# Nanobody substitutions against a bacterial heme-binding protein

The target was a bacterial heme-binding protein.

Target sequence: MMISLDLAKQLTSIAIKQAEQQEFNICVSVVDLAGLLVHFQRMDDAPLGAIDVAVKKARTAALFQTNSAELGTMAKPGGAIYTLEATNGGLISFGGGVMIRNEQGKVIGAIGVAGATLEADEAIAQFAVQQ

Starting nanobody, numbered sequentially along the chain: QVQLQESGGGLVQPGGSLRLSCTASESIYNLYLMGWYRQISGKERELVARISIDSGRTDYSDSVKGRFTITRDNTKNTVYLQMNSLKRGDTAVYYCNAKKTFLVKDYEIWGQGTQVTVSS

Predicted structure:
């Protein structure tokens, strides 16, 4: 149940193309189900802080098998898991981290997108996995 | 807990059309599979149509192929079932179904059902 490099490169390419069309400069990471990095790309003008954020968004979605936006609904100040981000060496509990599934519906990894707006990061990640 | 709200059921004559809607109480991006099942009186619940939220791939039972179409509108968290060329045999309670993964566990969610009656 491991995402292939070929699929990871394909999803990354789709995300980058979406970002280019919207005039955003992003970082994209793809991790396997264990949260280990499979593929990463940084656009030339992406904010440097997006490097770590993209990786952590993907890792968060993989480790919890839950999109980072959904975790964010519970991890807001005052939320039941507000301290989640301080675990696992640092996580990201807002949009842009999305599970990747195989044809049978099983989670095989995750993609993380960072460097645009919060909404655009999420939309690009969602678009990529839906292709 | 995800809730599914169906609408669009009703009474229709043979050959008519209806469109069912199913709206999820949270982002459809949190779900990986949505679809429609039906229960014809005296029978077990059976698959009608389903759609993968990720890929958009669809699957239809043989009894409805060519007559029914499942689509999604991710911006409205809604899945639609367009039912054309309805037959008396399509009379059933139609249930929306969804599947999600949350904190490593898989969940199956059902709506309360909406009645479709095909009669003259």
């Amino acid at each position: 149940m491991m995402i292939s490099l070929d699929l990871a490169k394909q999803l990354t390419s789709i995300a980058i193309k979406q970002a280019e069309q919207q005039e955003f400069n992003i970082c994209v990471s793809v991790v396997d189900l264990a949260g280990l990095l499979v593929h990463f790309q940084r656009m030339d003008d992406a904010p440097l802080g997006a490097i770590d954020v993209a990786v952590k968004k993907a890792r968060t979605a993989a480790l919890f098998q839950t999109n980072s936006a959904e975790l964010g609904t519970m991890a807001k100040p005052g939320g039941a898991i507000y301290t989640l981000e301080a675990t696992n060496g640092g996580l990201i509990s807002f949009g842009g981290g999305v599970m990747i599934r195989n044809e049978q519906g099983k989670v095989i990894g995750a993609i993380g997108v960072a460097g645009a707006t919060l909404e655009a990061d999420e939309a690009i990640a969602q678009f990529a996995v839906q292709q | 807990q995800v809730q599914l709200q169906e609408s669009g059921g009703g009474l229709v004559q043979p050959g008519g059309s209806l469109r069912l809607s199913c709206t999820a109480s949270e982002s459809i991006y949190n779900l990986y599979l949505m679809g429609w099942y039906r229960q014809i009186s005296g029978k077990e619940r059976e698959l009608v149509a389903r759609i993968s939220i990720d890929s958009g791939r669809t699957d239809y039972s043989d009894s409805v192929k060519g007559r029914f179409t499942i689509t999604r509108d991710n911006t409205k968290n809604t899945v639609y079932l367009q039912m054309n060329s309805l037959k008396r045999g399509d009379t059933a309670v139609y249930y929306c179904n969804a599947k999600k993964t949350f904190l490593v566990k898989d969940y199956e969610i059902w709506g309360q059902g909406t009645q479709v009656t095909v009669s003259s």

All structures and binding effects described here were computed, not measured.

## Trial 1: D54L+T101W+L103V

In the nanobody, D54 of CDR2 formed a salt bridge with target R101, and T101 of CDR3 hydrogen-bonded to the same arginine. Binder L103 lay against target F64, with backbone hydrogen bonds to F64 and T66. The variant ranked worse than the starting design, which remained the current lead. It could not be placed reliably, but removing both polar partners of the arginine was a plausible cost.

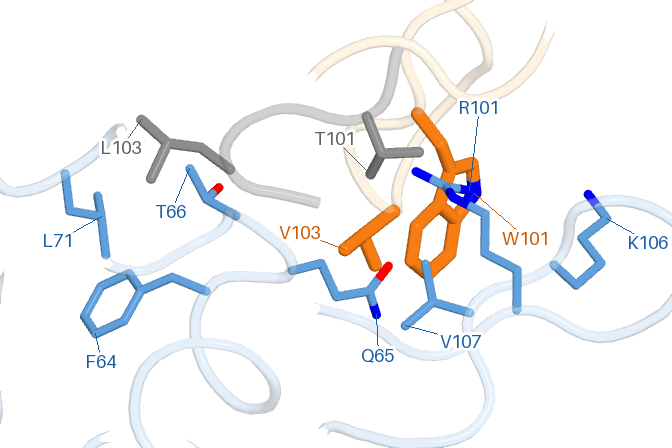
T101W and L103V overlaid on the earlier pose near target F64, T66 and R101, with old side chains gray, new ones orange and target residues blue. Throughout, dashed lines are the polar contacts of just the one model drawn; the text counts only contacts that most of the models share.

## Trial 2: Y32V+F102I

Two aromatics became smaller, branched residues: Y32 in CDR1, which rested on target R101 and G105, and F102 in CDR3, which covered target T66, E70 and M74. The pair was predicted to be harmful. The new contacts were uncertain, though neither replacement seemed likely to cover as much surface as a ring.

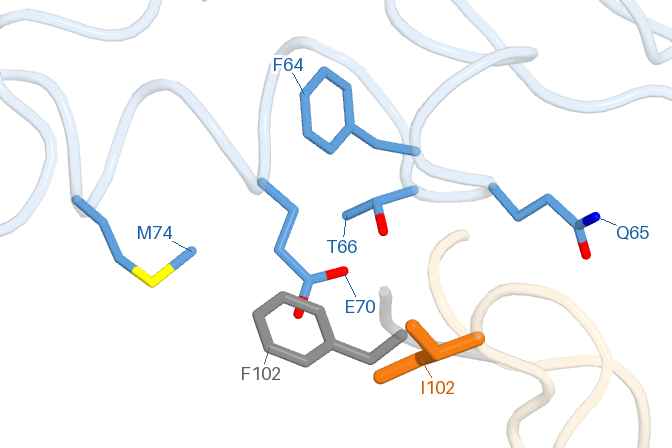
F102I superimposed on the earlier pose beside target T66, E70 and M74.

## Trial 3: D54Y+D106G

Tyrosine replaced the aspartate paired with target R101, and glycine replaced a CDR3 aspartate with no steady target contact. This design underperformed the current lead in silico, and no dependable binding geometry emerged. The lost charge pair, the bulky ring or a looser CDR3 could each have contributed.

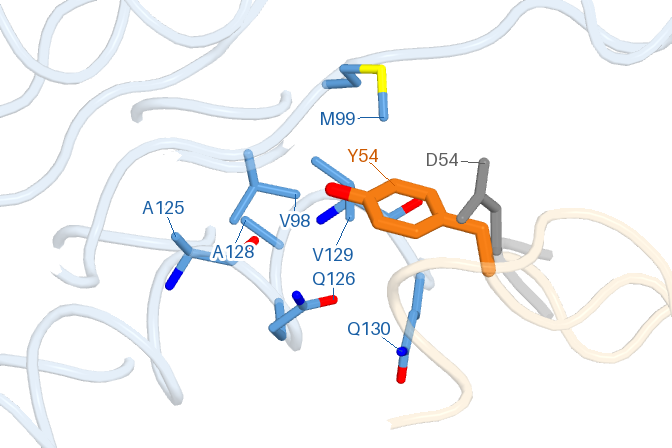
D54Y laid onto the earlier pose near target M99, Q126, V129 and Q130.

## Trial 4: N30H+F102T

Binder N30 in CDR1 and F102 in CDR3 both touched target E70, with the ring also reaching T66 and M74. The variant scored below the current lead. Its placement was unresolved, but threonine probably offered too little nonpolar surface to stand in for phenylalanine; the histidine's share was unknown.

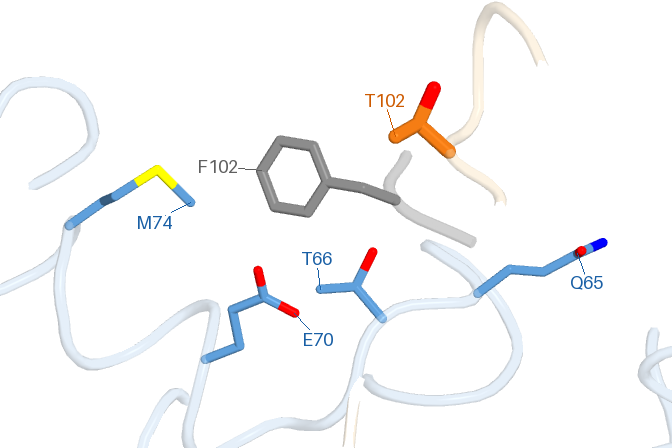
F102T overlaid on the earlier pose, facing target T66, E70 and M74.

## Trial 5: Y29M+D106L

Y29 in CDR1 leaned on target Q126 and Q130 while its backbone hydrogen-bonded to target N67; binder D106 had no regular partner. Making both hydrophobic gave a design predicted to bind worse. Without a trustworthy model of the complex, contacts could not explain why.

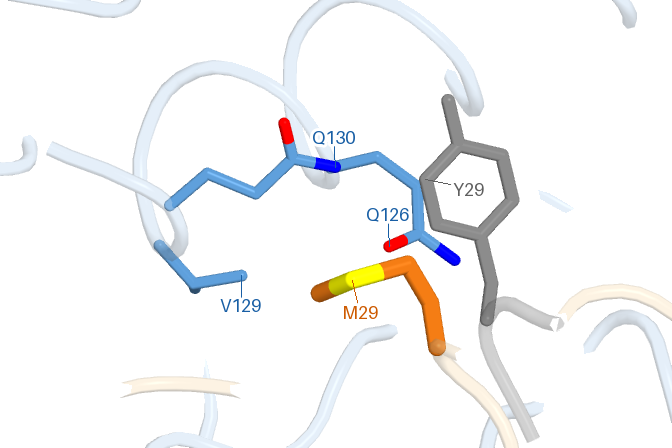
Y29M beside target Q126, V129 and Q130.

## Trial 6: Y29S+R57K+D106E

Serine replaced the tyrosine lying on target Q126 and Q130. The other substitutions conserved charge, at R57 in CDR2, salt-bridged to target E103, and at the unengaged binder D106. The combination ranked about level with the current lead and was not carried forward. Its geometry was uncertain, but the tie suggested that position 29 did not require a ring.

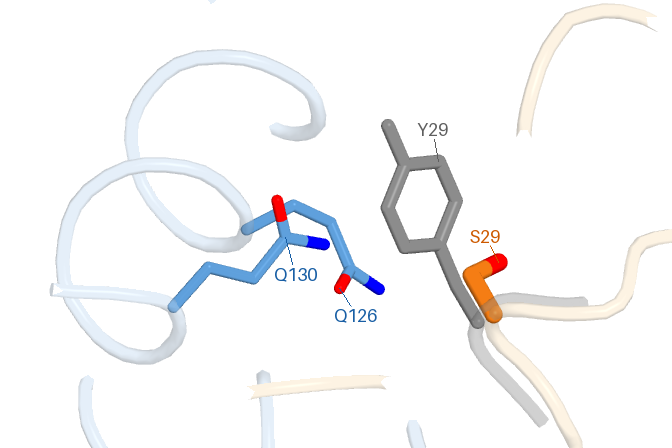
Y29S next to target Q126 and Q130.

## Trial 7: Y32L+L103D

Binder Y32 contacted target R101 and G105, while L103 sat against target F64. With leucine and aspartate in their respective places, the nanobody ranked worse. No clear pose was obtained, although a carboxylate beside a phenyl ring would be expected to lose hydration with little in return.

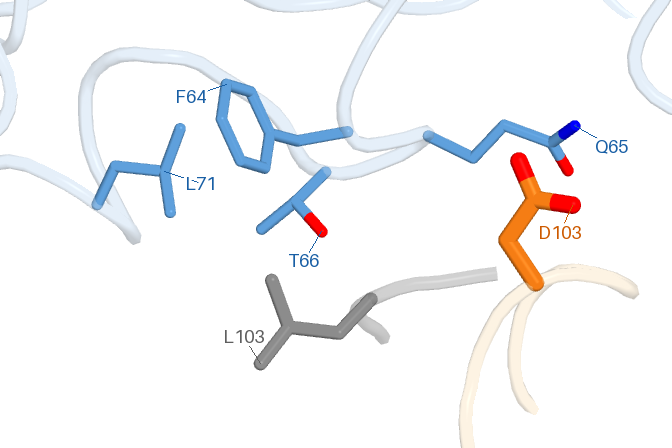
L103D superimposed on the earlier pose near target F64, T66 and L71.

## Trial 8: L103F+V104G

These CDR3 neighbors both made main-chain hydrogen bonds to the backbone of target F64, with the leucine also packing against F64 and the valine against target Q65. Substituting them was predicted to be harmless but no gain, so the current lead stayed.

The backbone bonds survived. Binder F103 additionally reached target L71 and M74, G104 gave up the Q65 contact, and binder T101 picked up target Q65 and M99. The packing gained may have offset the packing lost.

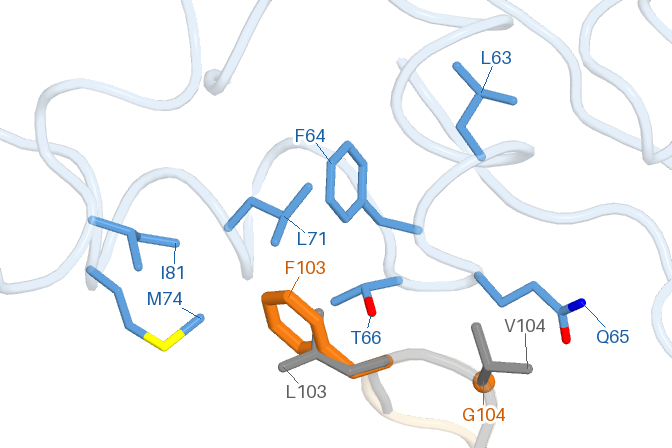
L103F and V104G among target F64, Q65, L71 and M74.

## Trial 9: S55D+R57W+L103S

In CDR2, S55 only grazed target Q130 and R57 paired with target E103; in CDR3, L103 covered target F64. The triple substitution underperformed in silico. The interface could not be modelled with confidence, but giving up both a salt bridge and a hydrophobic side chain was a reasonable explanation.

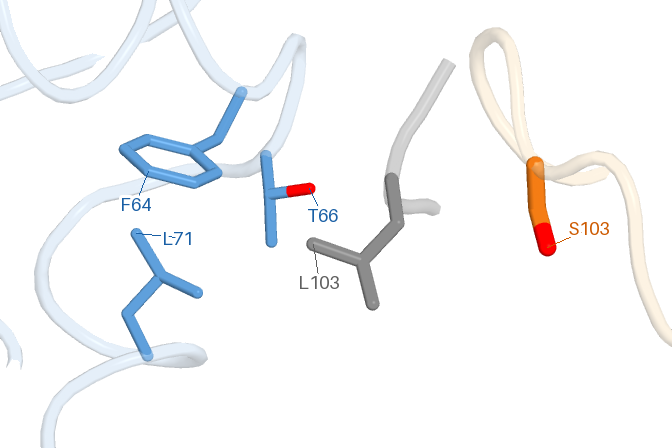
L103S laid onto the earlier pose beside target F64, T66 and L71.

## Trial 10: Y29L+D54L+K100Q

One residue changed in each CDR: Y29, against target Q126 and Q130; D54, paired with target R101; and K100, paired with target E70. The result scored below the current lead and had no well-defined placement. Neutralizing two salt bridges at once may have been the penalty.

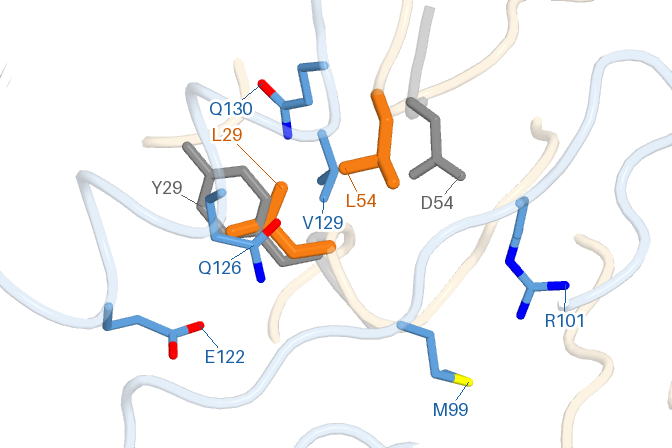
D54L and Y29L overlaid on the earlier pose near target R101, Q126, V129 and Q130.

## Trial 11: D54Q

The CDR2 aspartate that formed a salt bridge with target R101 became a longer, neutral amide. This single substitution was predicted to be helpful, and the variant became the current lead.

Q54 hydrogen-bonded to the backbone of target M99 and R101 and packed against R101 and V129. Glutamine can both donate and accept hydrogen bonds, and its extra reach probably let it engage the target strand directly. The charge was therefore dispensable, and the leucine and tyrosine tried earlier may simply have lacked suitable hydrogen-bonding geometry.

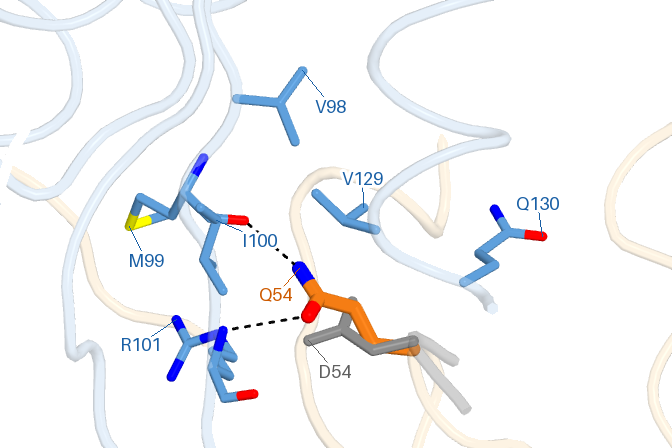
D54Q with target M99, I100, R101 and V129.

## Trial 12: Y29N+V104M

In the current lead, Y29 touched target Q126 and held target N67 through its backbone, while V104 lay against target F64 and Q65. The variant outperformed that design in silico, and both substitutions were kept.

N29 preserved the tyrosine's contacts and added a hydrogen bond to target Q130. M104 retained the valine's partners, including the backbone bond to target F64. The new amide pairing was an attractive explanation, but a better fit by methionine could not be excluded.

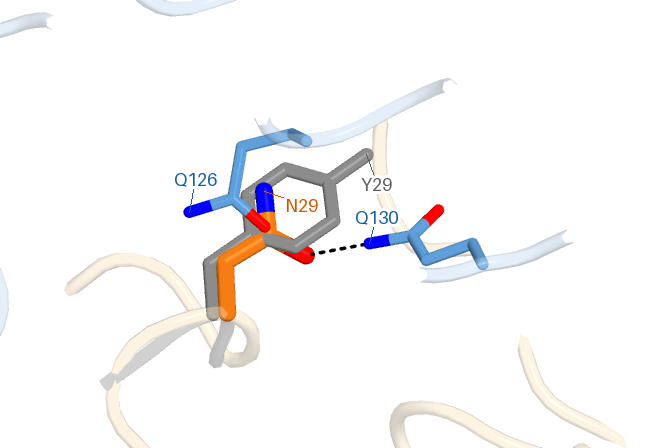
Y29N alongside target Q126 and Q130.

## Trial 13: E26P+R57P+T101I

E26 in CDR1 sat near the like-charged target E70, binder R57 by now only brushed target E103, and binder T101 hydrogen-bonded to target R101. This design ranked far worse than the current lead, with no credible pose. Any relief of repulsion was perhaps outweighed by two prolines constraining the loops, or by loss of the threonine hydroxyl.

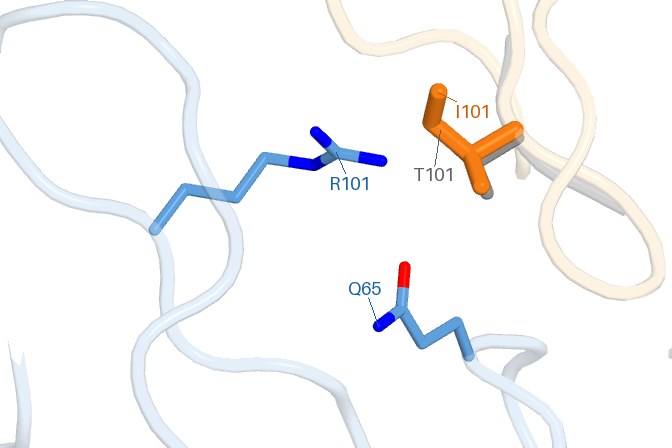
T101I superimposed on the earlier pose near target Q65 and R101.

## Trial 14: K100V+T101S+F102T

This CDR3 stretch supplied the salt bridge to target E70, a hydrogen bond to target R101 and the ring over target T66, E70 and M74. Once it was rewritten, the nanobody was predicted to bind far worse. New contacts could not be assigned. Since serine kept a hydroxyl, the missing charge and ring were the likelier causes.

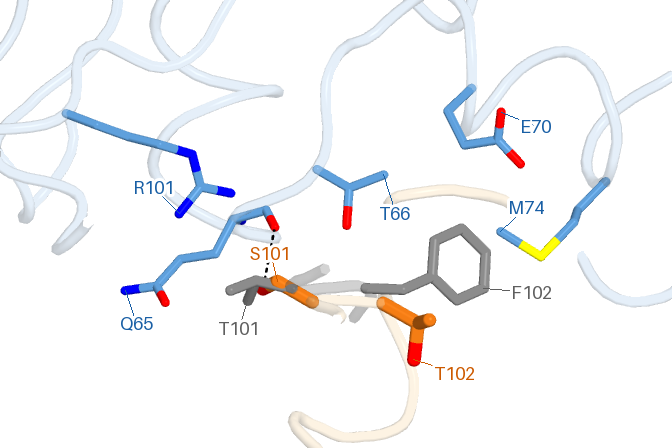
F102T and T101S with target T66, E70, M74 and R101.

## Trial 15: N29Q+Y32E+R57N

Binder N29 engaged target N67, Q126 and Q130, Y32 rested on target R101, and R57 made marginal contact with target E103. The variant scored below the current lead.

Q29 still touched target Q126 but lost both hydrogen bonds, and binder T101 lost its bond to target R101. Meanwhile, E32 packed against target R101 and G105 and formed a salt bridge with target K106, binder N30 bonded to target N67, and Q54 reached target I100. N57 remained peripheral. The added contacts apparently did not repay the lost hydrogen bonds.

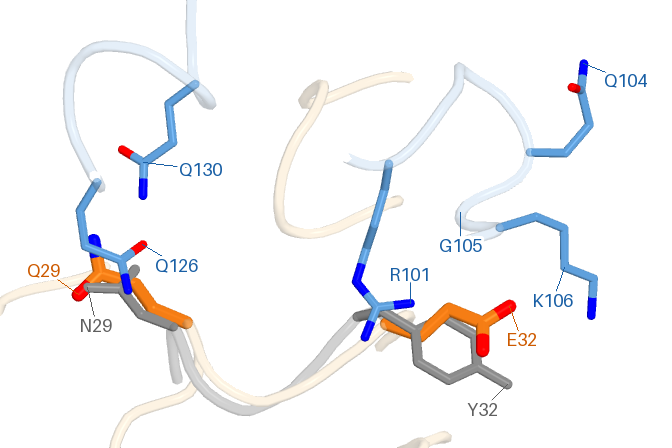
N29Q and Y32E near target R101, K106, Q126 and Q130.

## Trial 16: N30F+S52L+L103M

N30 in CDR1 touched target E70, S52 in CDR2 had no consistent partner, and L103 in CDR3 held target F64 and T66. Together the substitutions ranked better, and all three passed into the current lead.

F30 spread across target A69 and E70, while L52 skimmed the target loop at E103, Q104 and G105. M103 kept the packing against target F64 and the backbone bond to T66, but lost the backbone bond to F64. Broader nonpolar coverage may have helped, though no substitution was tested alone.

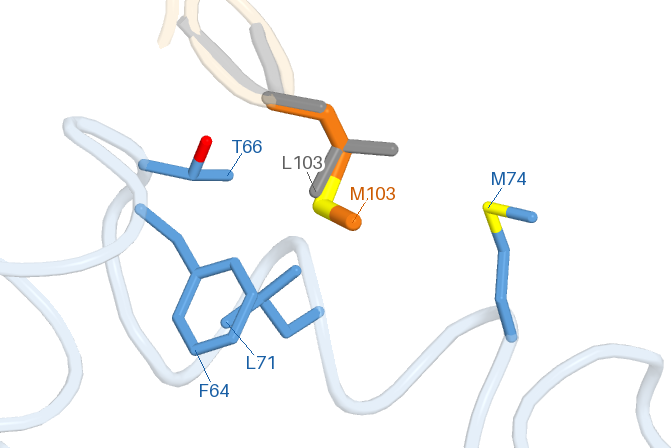
L103M beside target F64, T66, L71 and M74.

## Trial 17: F102R

Arginine replaced the CDR3 ring lying across target T66, E70 and M74. This lone substitution was predicted to be very harmful, and the complex could no longer be modelled reliably. Despite the nearby glutamate, the site seemed to favor a flat, nonpolar group over a counter-charge, consistent with the earlier variants carrying isoleucine or threonine there.

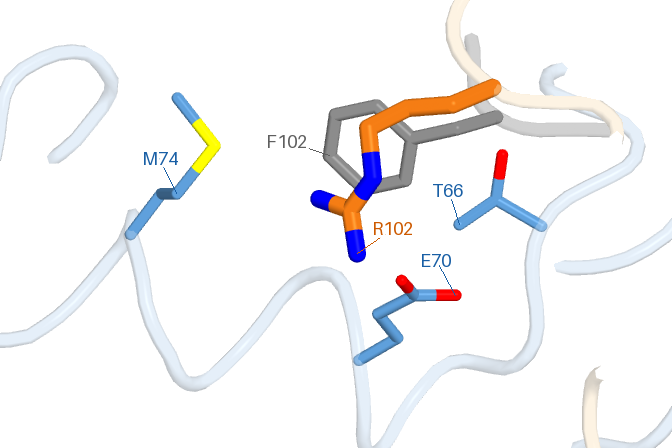
F102R laid onto the earlier pose against target T66, E70 and M74.

## Trial 18: L52I+S55N

Within CDR2, L52 lightly touched target E103, Q104 and G105, and S55 had no persistent contact. The variant scored far below the current lead. I52 retained only a glancing contact with target E103, while N55 packed against target Q130. These small differences did not explain so large a drop; an altered CDR2 conformation was one possibility.

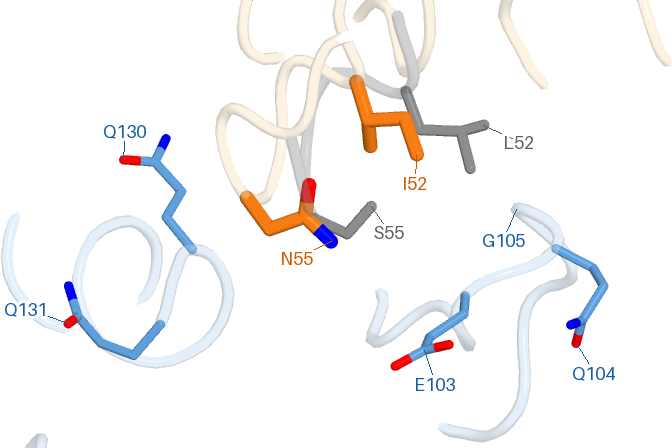
L52I and S55N with target E103, Q104, G105 and Q130.

## The final design and what the target favored

The best design came from trial 16 and carried Y29N+N30F+S52L+D54Q+L103M+V104M. It ranked far better than the start, with moderate confidence in its predicted interface.

Final sequence: QVQLQESGGGLVQPGGSLRLSCTASESINFLYLMGWYRQISGKERELVARILIQSGRTDYSDSVKGRFTITRDNTKNTVYLQMNSLKRGDTAVYYCNAKKTFMMKDYEIWGQGTQVTVSS

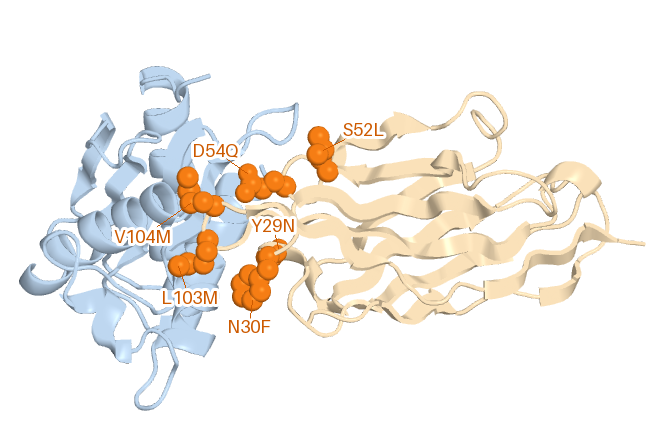
The final complex, with the target pale blue, the binder pale orange and side chains that differ from the start as orange spheres.

In CDR3, the predictions favored phenylalanine at 102 over target T66, E70 and M74, followed by hydrophobic residues at 103 and 104 that covered target F64 and made backbone hydrogen bonds to that segment. The best design also kept K100 paired with target E70 and T101 bonded to target R101, although neither was tested alone.

In CDR2, the clearest preference was glutamine at 54, bonding to the target strand at M99 and R101. Support for leucine at 52 came only from combined substitutions, as did that in CDR1 for a short amide at 29, facing target Q130, and an aromatic at 30, against target A69 and E70.

The predictions argued most directly against arginine at binder position 102. They also disfavored combinations that shrank that ring, put small polar residues at 103, replaced Y32, introduced prolines at 26 and 57, or joined L52I with S55N. Overall, they favored nonpolar coverage flanked by well-placed hydrogen bonds over additional charge pairs.